Client: A tyrosine stands out on one strand of this site, with a helix nearby. What are we working with?

Consultant: The target is a SecDF P1 head subdomain domain-containing protein from Rhodoplanes, and the binder is an antibody Fv. Every structure and binding effect here is computed, with no experimental measurements.

Client: The target sequence is: MRLVVLLAAGTSAAVAEPIWLEVSQAIYGTDQRSGQAVVNFILTTAGREVFARFTAENVGRRIDIRVDGRTMLRPVVREAVNGGVGQIPVATVDEGRVLARRLGAEGARLEVEAAE

The starting design is: VH: QVQLVQSGAEVKKPGSSVKVSCKASGGSIRTLLISWVRQAPGQGLEWMGWIISVLRKTNYAQKFQGRVIITADESSNTAYMELNSLKSEDTAVYYCAKLYDEFIVRRKPNDNDNFDIWGQGTMVTVSS VL: DIVLTQTPLSLPVSLGDQASISCRSSQSLQDDFLKNNLHWYLQKPGQSPKLLIYKASNRASGVPDRFSGSGSGTDFTLKISRVEAEDLGVYFCSQVSGSGTYTFGAGTKLELK

Computed backbone of the complex, before any changes:
Amino acid sequence: MRLVVLLAAGTSAAVAEPIWLEVSQAIYGTDQRSGQAVVNFILTTAGREVFARFTAENVGRRIDIRVDGRTMLRPVVREAVNGGVGQIPVATVDEGRVLARRLGAEGARLEVEAAE
Amino acid sequence: QVQLVQSGAEVKKPGSSVKVSCKASGGSIRTLLISWVRQAPGQGLEWMGWIISVLRKTNYAQKFQGRVIITADESSNTAYMELNSLKSEDTAVYYCAKLYDEFIVRRKPNDNDNFDIWGQGTMVTVSS
Amino acid sequence: DIVLTQTPLSLPVSLGDQASISCRSSQSLQDDFLKNNLHWYLQKPGQSPKLLIYKASNRASGVPDRFSGSGSGTDFTLKISRVEAEDLGVYFCSQVSGSGTYTFGAGTKLELK
């Protein structure tokens, strides 16, 4: 029925281009203090600069952090991130290994976008 | 191409502290995982802990938790290991090293083939 | 902590001998990709240690093919097919856990008879 399609098409979509962050390194393991399995990513100089600008523009807003188009987390930006690093919690160390190897692989896409 | 150069030998009294430096050249310490490993005379290797300064993250061996402090200064490209409350059993050669691991994954595949880098060692003697 | 037990602690040889060094782990070192995370270092007299074998069987860069590593799970072996004078020193097995903690075996001293 055209009515269902028209209601879905009636939503205005903001056209936002996700921002790709160039990764230099990824480190998986457990955080010694919390025991949480994590992946720490370290950006290149270019990625660091892009992420610093993005986070400064989005303080107080929720953002999407995606790997290969899949949302990994939706944090609220508390302050600008100038260090070029971030952390993605994972369920297990083995999942952290897979993610870190993906982030280190050619063609991997670490992306950020404002979520509203 | 990265080299690690350590500070000179030290003689210390029981109960005091020692701080050994480890300066990197040929590359930045910022993204290196720097371990400290000691070797008592005629004994084996004993891992003490590591630091990766860009993450401001340390990890300590349980045996040394509370006695060892590992730090880094990115501006001088130098890592430090401080060992407190020294005893005669702490007499050893202290190495800084990037040890083999695969939990650090680098974007460029050849960077994952960097195996290990060791400093020359620093003899610390604890005697009265 | 994972304990690595090396045998023998001292291995006297003549040049040209085959040598065999064992390392046993208190826990399996095999990961979900069936790779064995056991490594070997050689410390020559008066030198810092240096990586020799990684992931049980892979030679580090510049390591001669007379060195070979084998084993899986908890039992690992380093073999030298024909000992040369430059091979003398102390051999250590090593591992790093998923929590980022390292351990070393006690070492095996390869020395002339």
């Amino acid at each position: 029925m055209r009515l269902v399609v028209l209601l879905a098409a009636g939503t205005s979509a903001a056209v936002a281009e996700p921002i790709w962050l160039e990764v230099s390194q990824a480190i998986y393991g457990t955080d010694q203090r919390s025991g949480q399995a994590v992946v720490n990513f370290i950006l290149t100089t270019a990625g660091r600069e892009v992420f610093a600008r993005f986070t400064a523009e989005n303080v107080g807003r929720r953002i999407d952090i995606r790997v290969d188009g899949r949302t990994m987390l939706r944090p609220v930006v508390r302050e600008a991130v100038n260090g070029g690093v971030g952390q993605i919690p994972v369920a297990t160390v083995d999942e952290g290994r897979v993610l870190a190897r993906r982030l280190g692989a050619e063609g991997a896409r670490l992306e950020v976008e404002a979520a509203e | 191409q990265v080299q690690l150069v350590q500070s000179g030998a030290e003689v210390k009294k029981p109960g005091s502290s020692v701080k050994v430096s480890c300066k990197a050249s040929g590359g930045s310490i910022r993204t290196l995982l720097i371990s400290w490993v000691r070797q008592a005379p005629g004994q084996g290797l004993e891992w003490m802990g590591w630091i990766i300064s860009v993450l401001r993250k340390t990890n300590y061996a349980q045996k040394f938790q509370g006695r060892v402090i590992i730090t880094a200064d990115e501006s001088s490209n130098t890592a430090y290991m401080e060992l407190n409350s020294l005893k005669s059993e702490d007499t050893a050669v202290y190495y800084c090293a990037k040890l083999y691991d695969e939990f650090i994954v680098r974007r460029k595949p050849n960077d994952n083939d960097n195996f290990d880098i060791w400093g020359q060692g620093t003899m610390v003697t604890v005697s009265s | 902590d994972i304990v690595l037990t090396q045998t023998p602690l001292s291995l006297p040889v003549s040049l040209g001998d085959q040598a065999s060094i064992s390392c046993r782990s208190s826990q399996s070192l095999q990961d979900d990709f069936l790779k064995n995370n056991l490594h070997w270092y050689l410390q020559k007299p008066g030198q810092s240690p240096k990586l020799l074998i990684y992931k049980a069987s892979n030679r580090a860069s510049g390591v001669p093919d007379r060195f070979s590593g084998s084993g899986s799970g908890t039992d690992f072996t380093l073999k030298i097919s024909r000992v040369e004078a430059e091979d003398l020193g102390v051999y250590f097995c090593s591992q790093v856990s998923g929590s980022g903690t390292y351990t070393f075996g006690a070492g095996t001293k390869l020395e002339l008879k």

Consultant: Numbering runs sequentially along each chain, following no antibody scheme. Binder residues are marked heavy-chain or light-chain; unmarked residues are the target's.

Client: The first round combines heavy-chain T31->M, R106->H and R107->T. What do the originals touch?

Consultant: Heavy-chain T31 and R106 hydrogen-bond to Q25, while heavy-chain R107 pairs backbones with S24 and rests against G104. Predicted affinity falls sharply. No reliable pose emerges, so no single edit can be blamed.

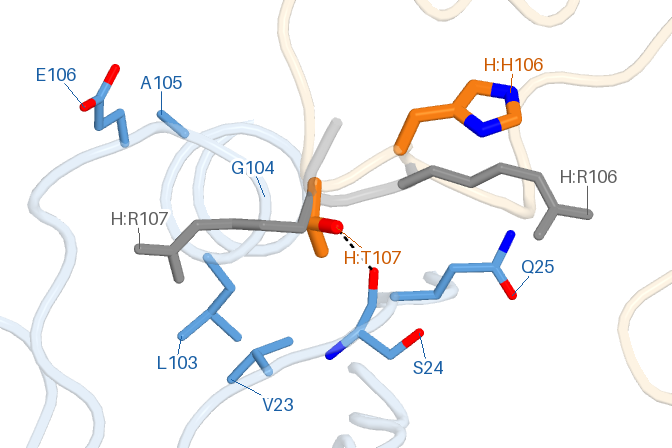
Heavy-chain R106->H and R107->T near S24, Q25 and G104, with old side chains gray, new ones orange and target residues blue. These views use one predicted model apiece and draw its polar contacts as dashes; the text counts only contacts that most of the models share.

Client: What about heavy-chain V54->I and R107->K with light-chain G98->D?

Consultant: Heavy-chain V54 touches I42, heavy-chain R107 lies along S24, and light-chain G98 grazes G29, T30 and V93. The set is predicted to be beneficial and becomes the current lead. The isoleucine also reaches V85, the lysine keeps the backbone bond, and the aspartate forms a salt bridge with R97. Better hydrophobic fit and charge pairing may both contribute.

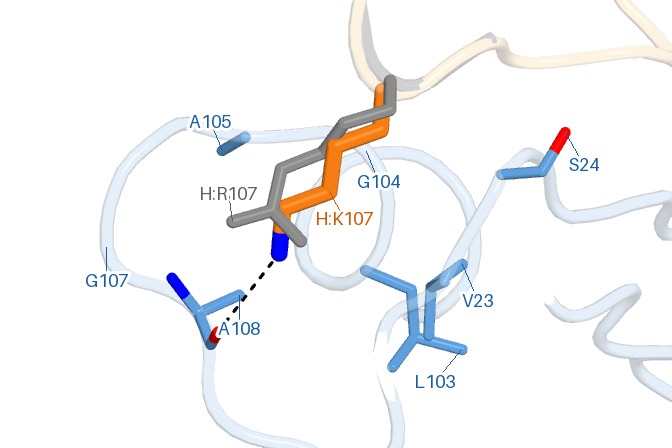
Heavy-chain R107->K beside S24 and G104.

Client: And light-chain D32->G?

Consultant: That CDR-L1 aspartate presses against D94, another acid. Predicted affinity rises, and the edit joins the current lead. Glycine barely reaches D94, which probably relieves the repulsion.

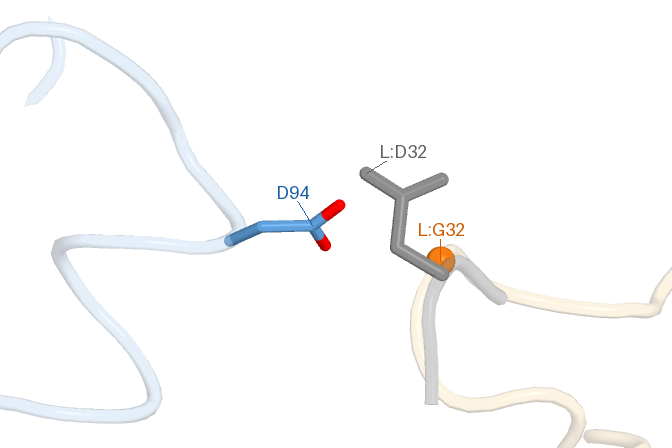
Light-chain D32->G beside D94.

Client: Next are heavy-chain I54->E and light-chain D31->G and F33->M.

Consultant: Heavy-chain I54 covers I42 and V85, light-chain D31 bridges to R97, and light-chain F33 leans on D94 and V98. Together they are predicted to be strongly deleterious. The salt bridge goes, methionine only brushes the helix, and glutamate puts a charge against hydrophobic I42. Any of these could matter.

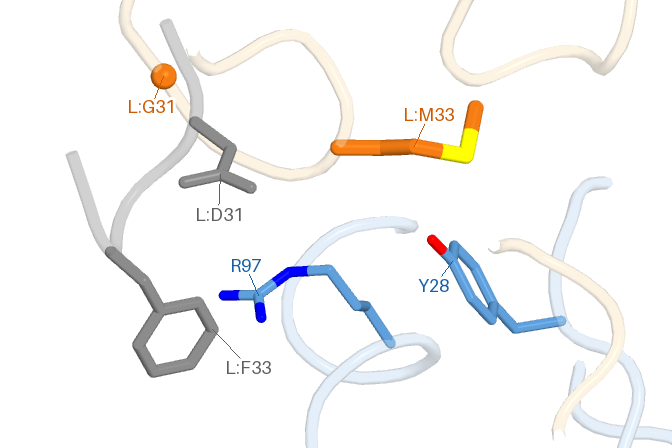
Light-chain F33->M and D31->G near Y28 and R97, with the old binder laid onto the new pose.

Client: How does heavy-chain T31->K fare?

Consultant: In the current lead, this CDR-H1 threonine only skims Q25. Predicted affinity falls. Lysine gains hydrogen bonds to S24 and Q25 and touches I42, but heavy-chain E102 loses its salt bridge with R101, and heavy-chain K57 lets go of T30 and Q32. Those distant losses may outweigh the local gains.

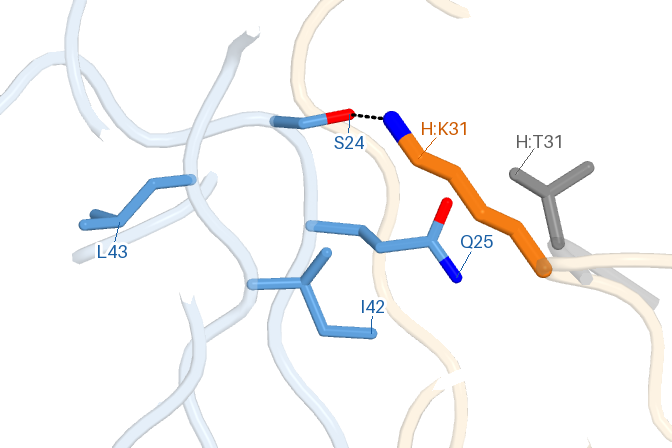
Heavy-chain T31->K among S24, Q25 and I42.

Client: Heavy-chain F103->Y?

Consultant: This CDR-H3 residue pairs backbones with Y28 and lies against it. The added hydroxyl brings a large fall in predicted affinity. Tyrosine keeps both interactions, so the contacts leave the result unexplained.

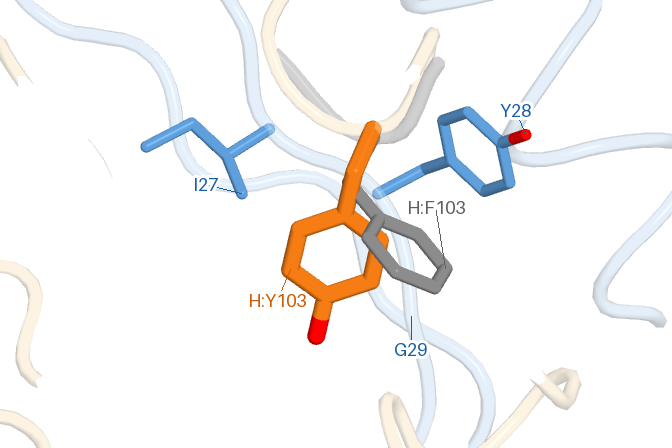
Heavy-chain F103->Y beside I27, Y28 and G29.

Client: Suppose we pair heavy-chain K57->H with light-chain G32->R.

Consultant: The lysine, in CDR-H2, hydrogen-bonds to the T30 backbone and touches Q32; the glycine hardly meets D94. The pair is predicted to be very deleterious. Histidine makes no lasting contact, and although arginine reaches D94, light-chain D31 loses R97. Both loops seem disturbed.

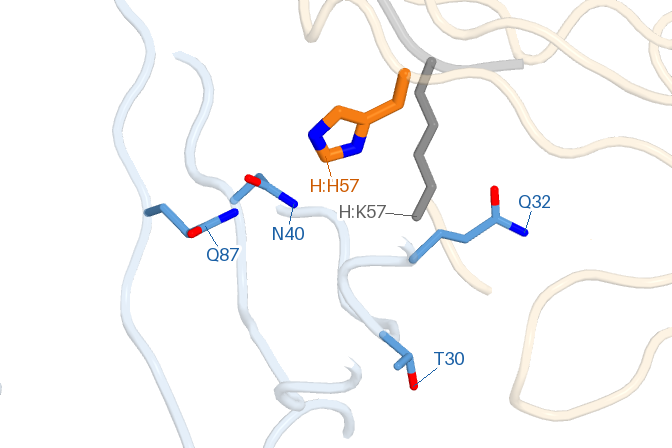
Heavy-chain K57->H near T30, Q32 and N40.

Client: And heavy-chain K57->T alone?

Consultant: It replaces the same lysine at T30 and Q32, and predicted affinity falls. Threonine merely grazes Q32, probably too short to make the lysine's hydrogen bond. The bridge from light-chain D31 to R97 also disappears.

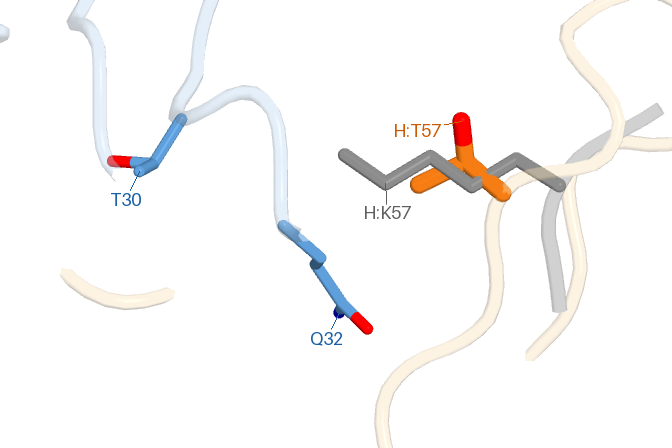
Heavy-chain K57->T near T30 and Q32.

Client: What about heavy-chain E102->R and F103->Y with light-chain F33->W?

Consultant: These residues meet R101, Y28, and D94 and V98, respectively. Predicted affinity falls steeply. Arginine makes a backbone hydrogen bond to Y28 but cannot bridge to R101, and tryptophan lies on R97 and V98. The tyrosine is already costly alone, so the other edits are hard to judge.

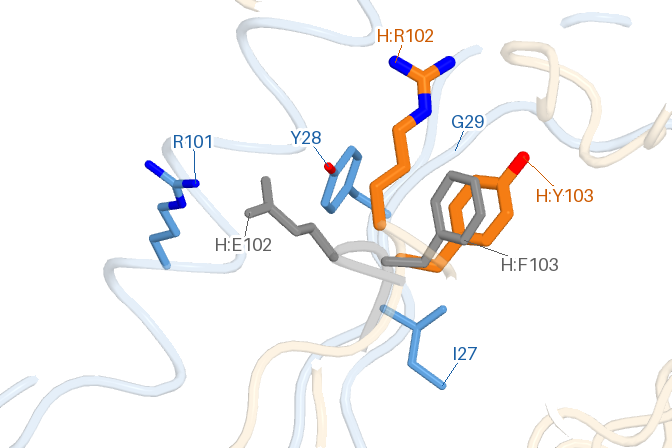
Heavy-chain F103->Y and E102->R near Y28 and R101.

Client: Light-chain F33->G?

Consultant: The ring sits on D94 and V98, and removing it is predicted to be deleterious. Glycine only brushes the helix, while heavy-chain contacts with T30 and Q32 slip away. The ring likely supplies packing that steadies the pose.

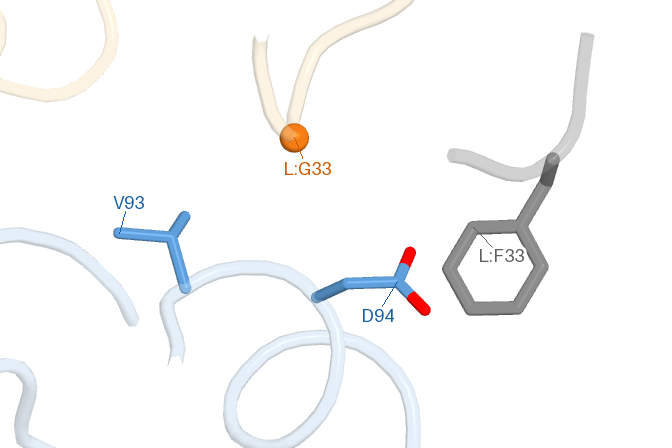
Light-chain F33->G near V93 and D94, with the old binder laid onto the new pose.

Client: How about heavy-chain K57->M?

Consultant: Again the lysine at T30 and Q32 is replaced. Predicted affinity falls a long way. Methionine has similar length yet only skims N40, suggesting that the charged, hydrogen-bonding tip matters.

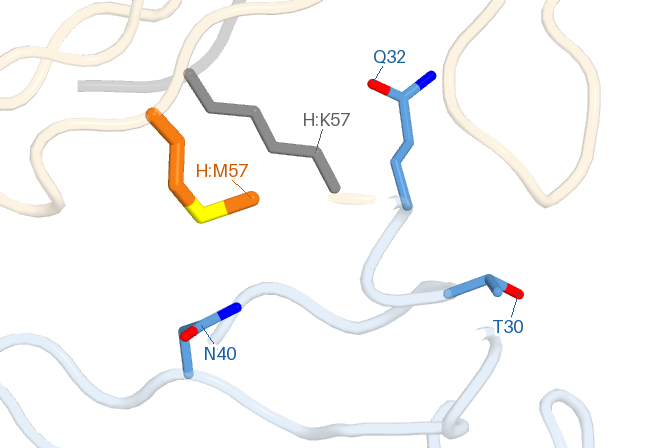
Heavy-chain K57->M near T30, Q32 and N40.

Client: Now heavy-chain E102->W, R106->K and K107->Y.

Consultant: The glutamate bridges to R101, the arginine hydrogen-bonds to Q25, and the lysine bonds to the backbones of S24 and A105. This round is predicted to be strongly deleterious. Tryptophan settles on Y28 and tyrosine spreads over G104 to E106, but the R101, Q25 and A105 bonds vanish. Extra packing apparently fails to compensate.

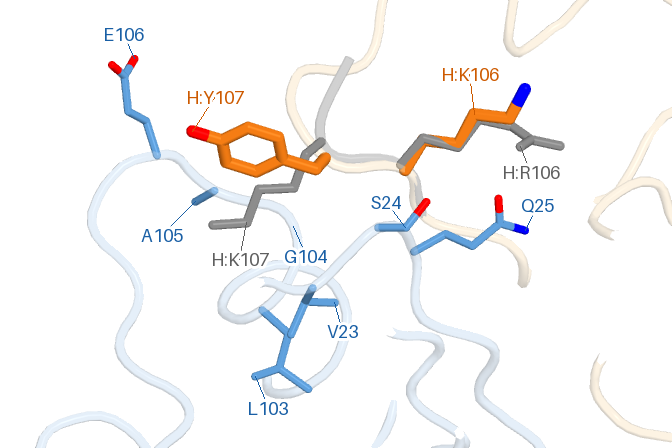
Heavy-chain K107->Y and R106->K near S24, Q25 and G104.

Client: What if heavy-chain K107->R and light-chain D98->G restore the starting residues?

Consultant: The lysine contacts S24, G104 and A105, and the aspartate rests on V93. Predicted affinity falls heavily. Arginine keeps those contacts and adds a bond to the L103 backbone, whereas glycine scarcely touches anything. That points tentatively to the lost aspartate, though neither edit is isolated.

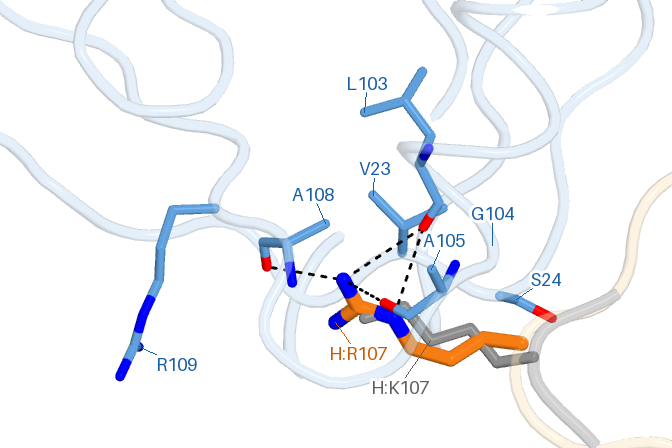
Heavy-chain K107->R near S24, L103, G104 and A105.

Client: Heavy-chain I104->V with light-chain D31->Y?

Consultant: The isoleucine lies on I27, and the aspartate pairs with R97. A large fall in predicted affinity follows. Valine still touches I27, but tyrosine finds no stable partner. The missing salt bridge is a plausible cause, and the smaller valine may contribute.

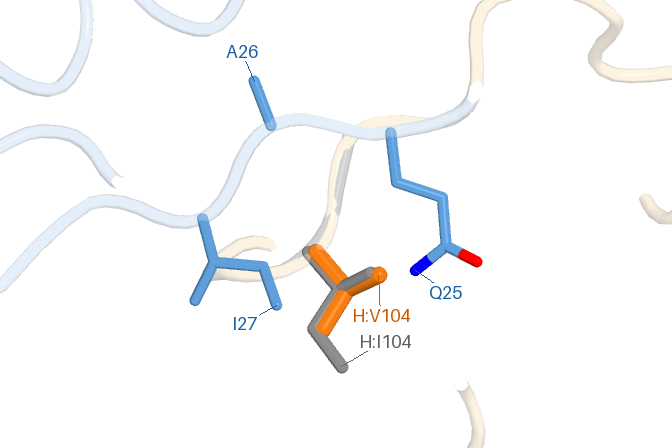
Heavy-chain I104->V beside Q25, A26 and I27.

Client: And heavy-chain T31->K with light-chain K35->D?

Consultant: The threonine skims Q25, and the CDR-L1 lysine has no regular target contact. Predicted affinity rises greatly, and both edits enter the current lead. Heavy-chain K31 again meets S24, Q25 and I42, while light-chain D35 forms a salt bridge with R101. Since the heavy-chain edit alone is deleterious in the predictions, the aspartate makes the difference here, probably by giving R101 an acidic partner. Its effect alone is unknown.

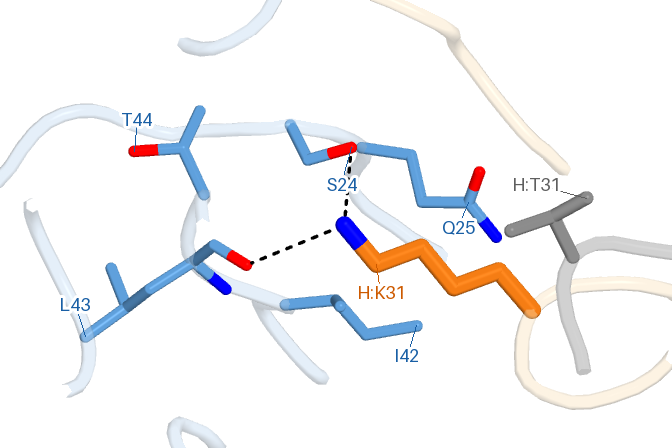
Heavy-chain T31->K near S24, Q25 and I42.

Client: Light-chain G32->A?

Consultant: The glycine lightly touches D94 and R97. The edit is predicted to be neutral, so the current lead stays. Alanine rests on D94, suggesting that a small uncharged side chain is tolerated.

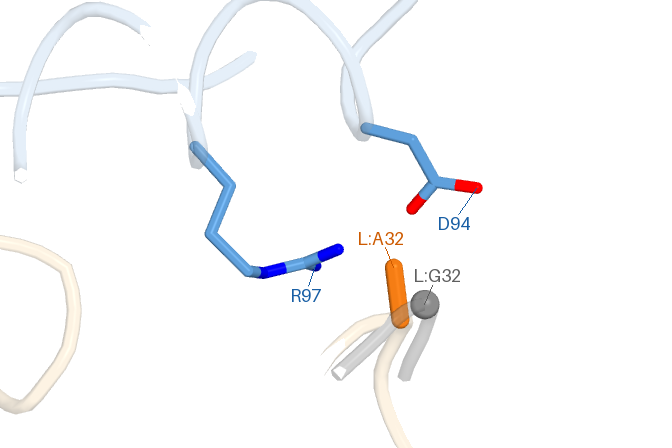
Light-chain G32->A beside D94 and R97.

Client: Which design comes out best overall?

Consultant: The one carrying heavy-chain T31->K, V54->I and R107->K with light-chain D32->G, K35->D and G98->D. Its modelled interface is confident, and its predicted affinity is far above the start's.

Its sequence is: VH: QVQLVQSGAEVKKPGSSVKVSCKASGGSIRKLLISWVRQAPGQGLEWMGWIISILRKTNYAQKFQGRVIITADESSNTAYMELNSLKSEDTAVYYCAKLYDEFIVRKKPNDNDNFDIWGQGTMVTVSS VL: DIVLTQTPLSLPVSLGDQASISCRSSQSLQDGFLDNNLHWYLQKPGQSPKLLIYKASNRASGVPDRFSGSGSGTDFTLKISRVEAEDLGVYFCSQVSDSGTYTFGAGTKLELK

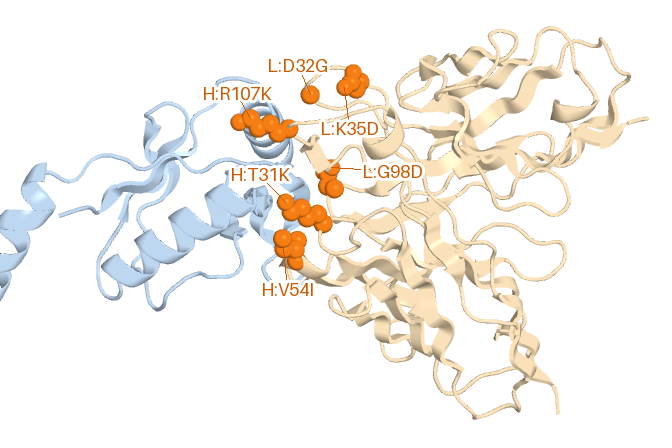
The final complex, with the target pale blue, the binder pale orange and side chains that differ from the start as orange spheres.

Client: So what does this target want from a binder?

Consultant: The predictions favor a CDR-H3 that pairs backbones with S24, A26 and Y28 through heavy-chain K107, V105 and F103, with hydrophobic heavy-chain I54 and L55 covering I42 and V85. On the helix, they favor acids at light-chain 31 and 35 facing R97 and R101, phenylalanine at light-chain 33 against V98, and a small uncharged residue at light-chain 32.

They also favor lysine at heavy-chain 57, which in the final model bridges to the target's D31. Heavy-chain K31 and light-chain D98 are supported only in combination with other edits. The changes they disfavor most clearly are an acid at light-chain 32 beside D94, tyrosine at heavy-chain 103, glycine at light-chain 33, and threonine or methionine at heavy-chain 57.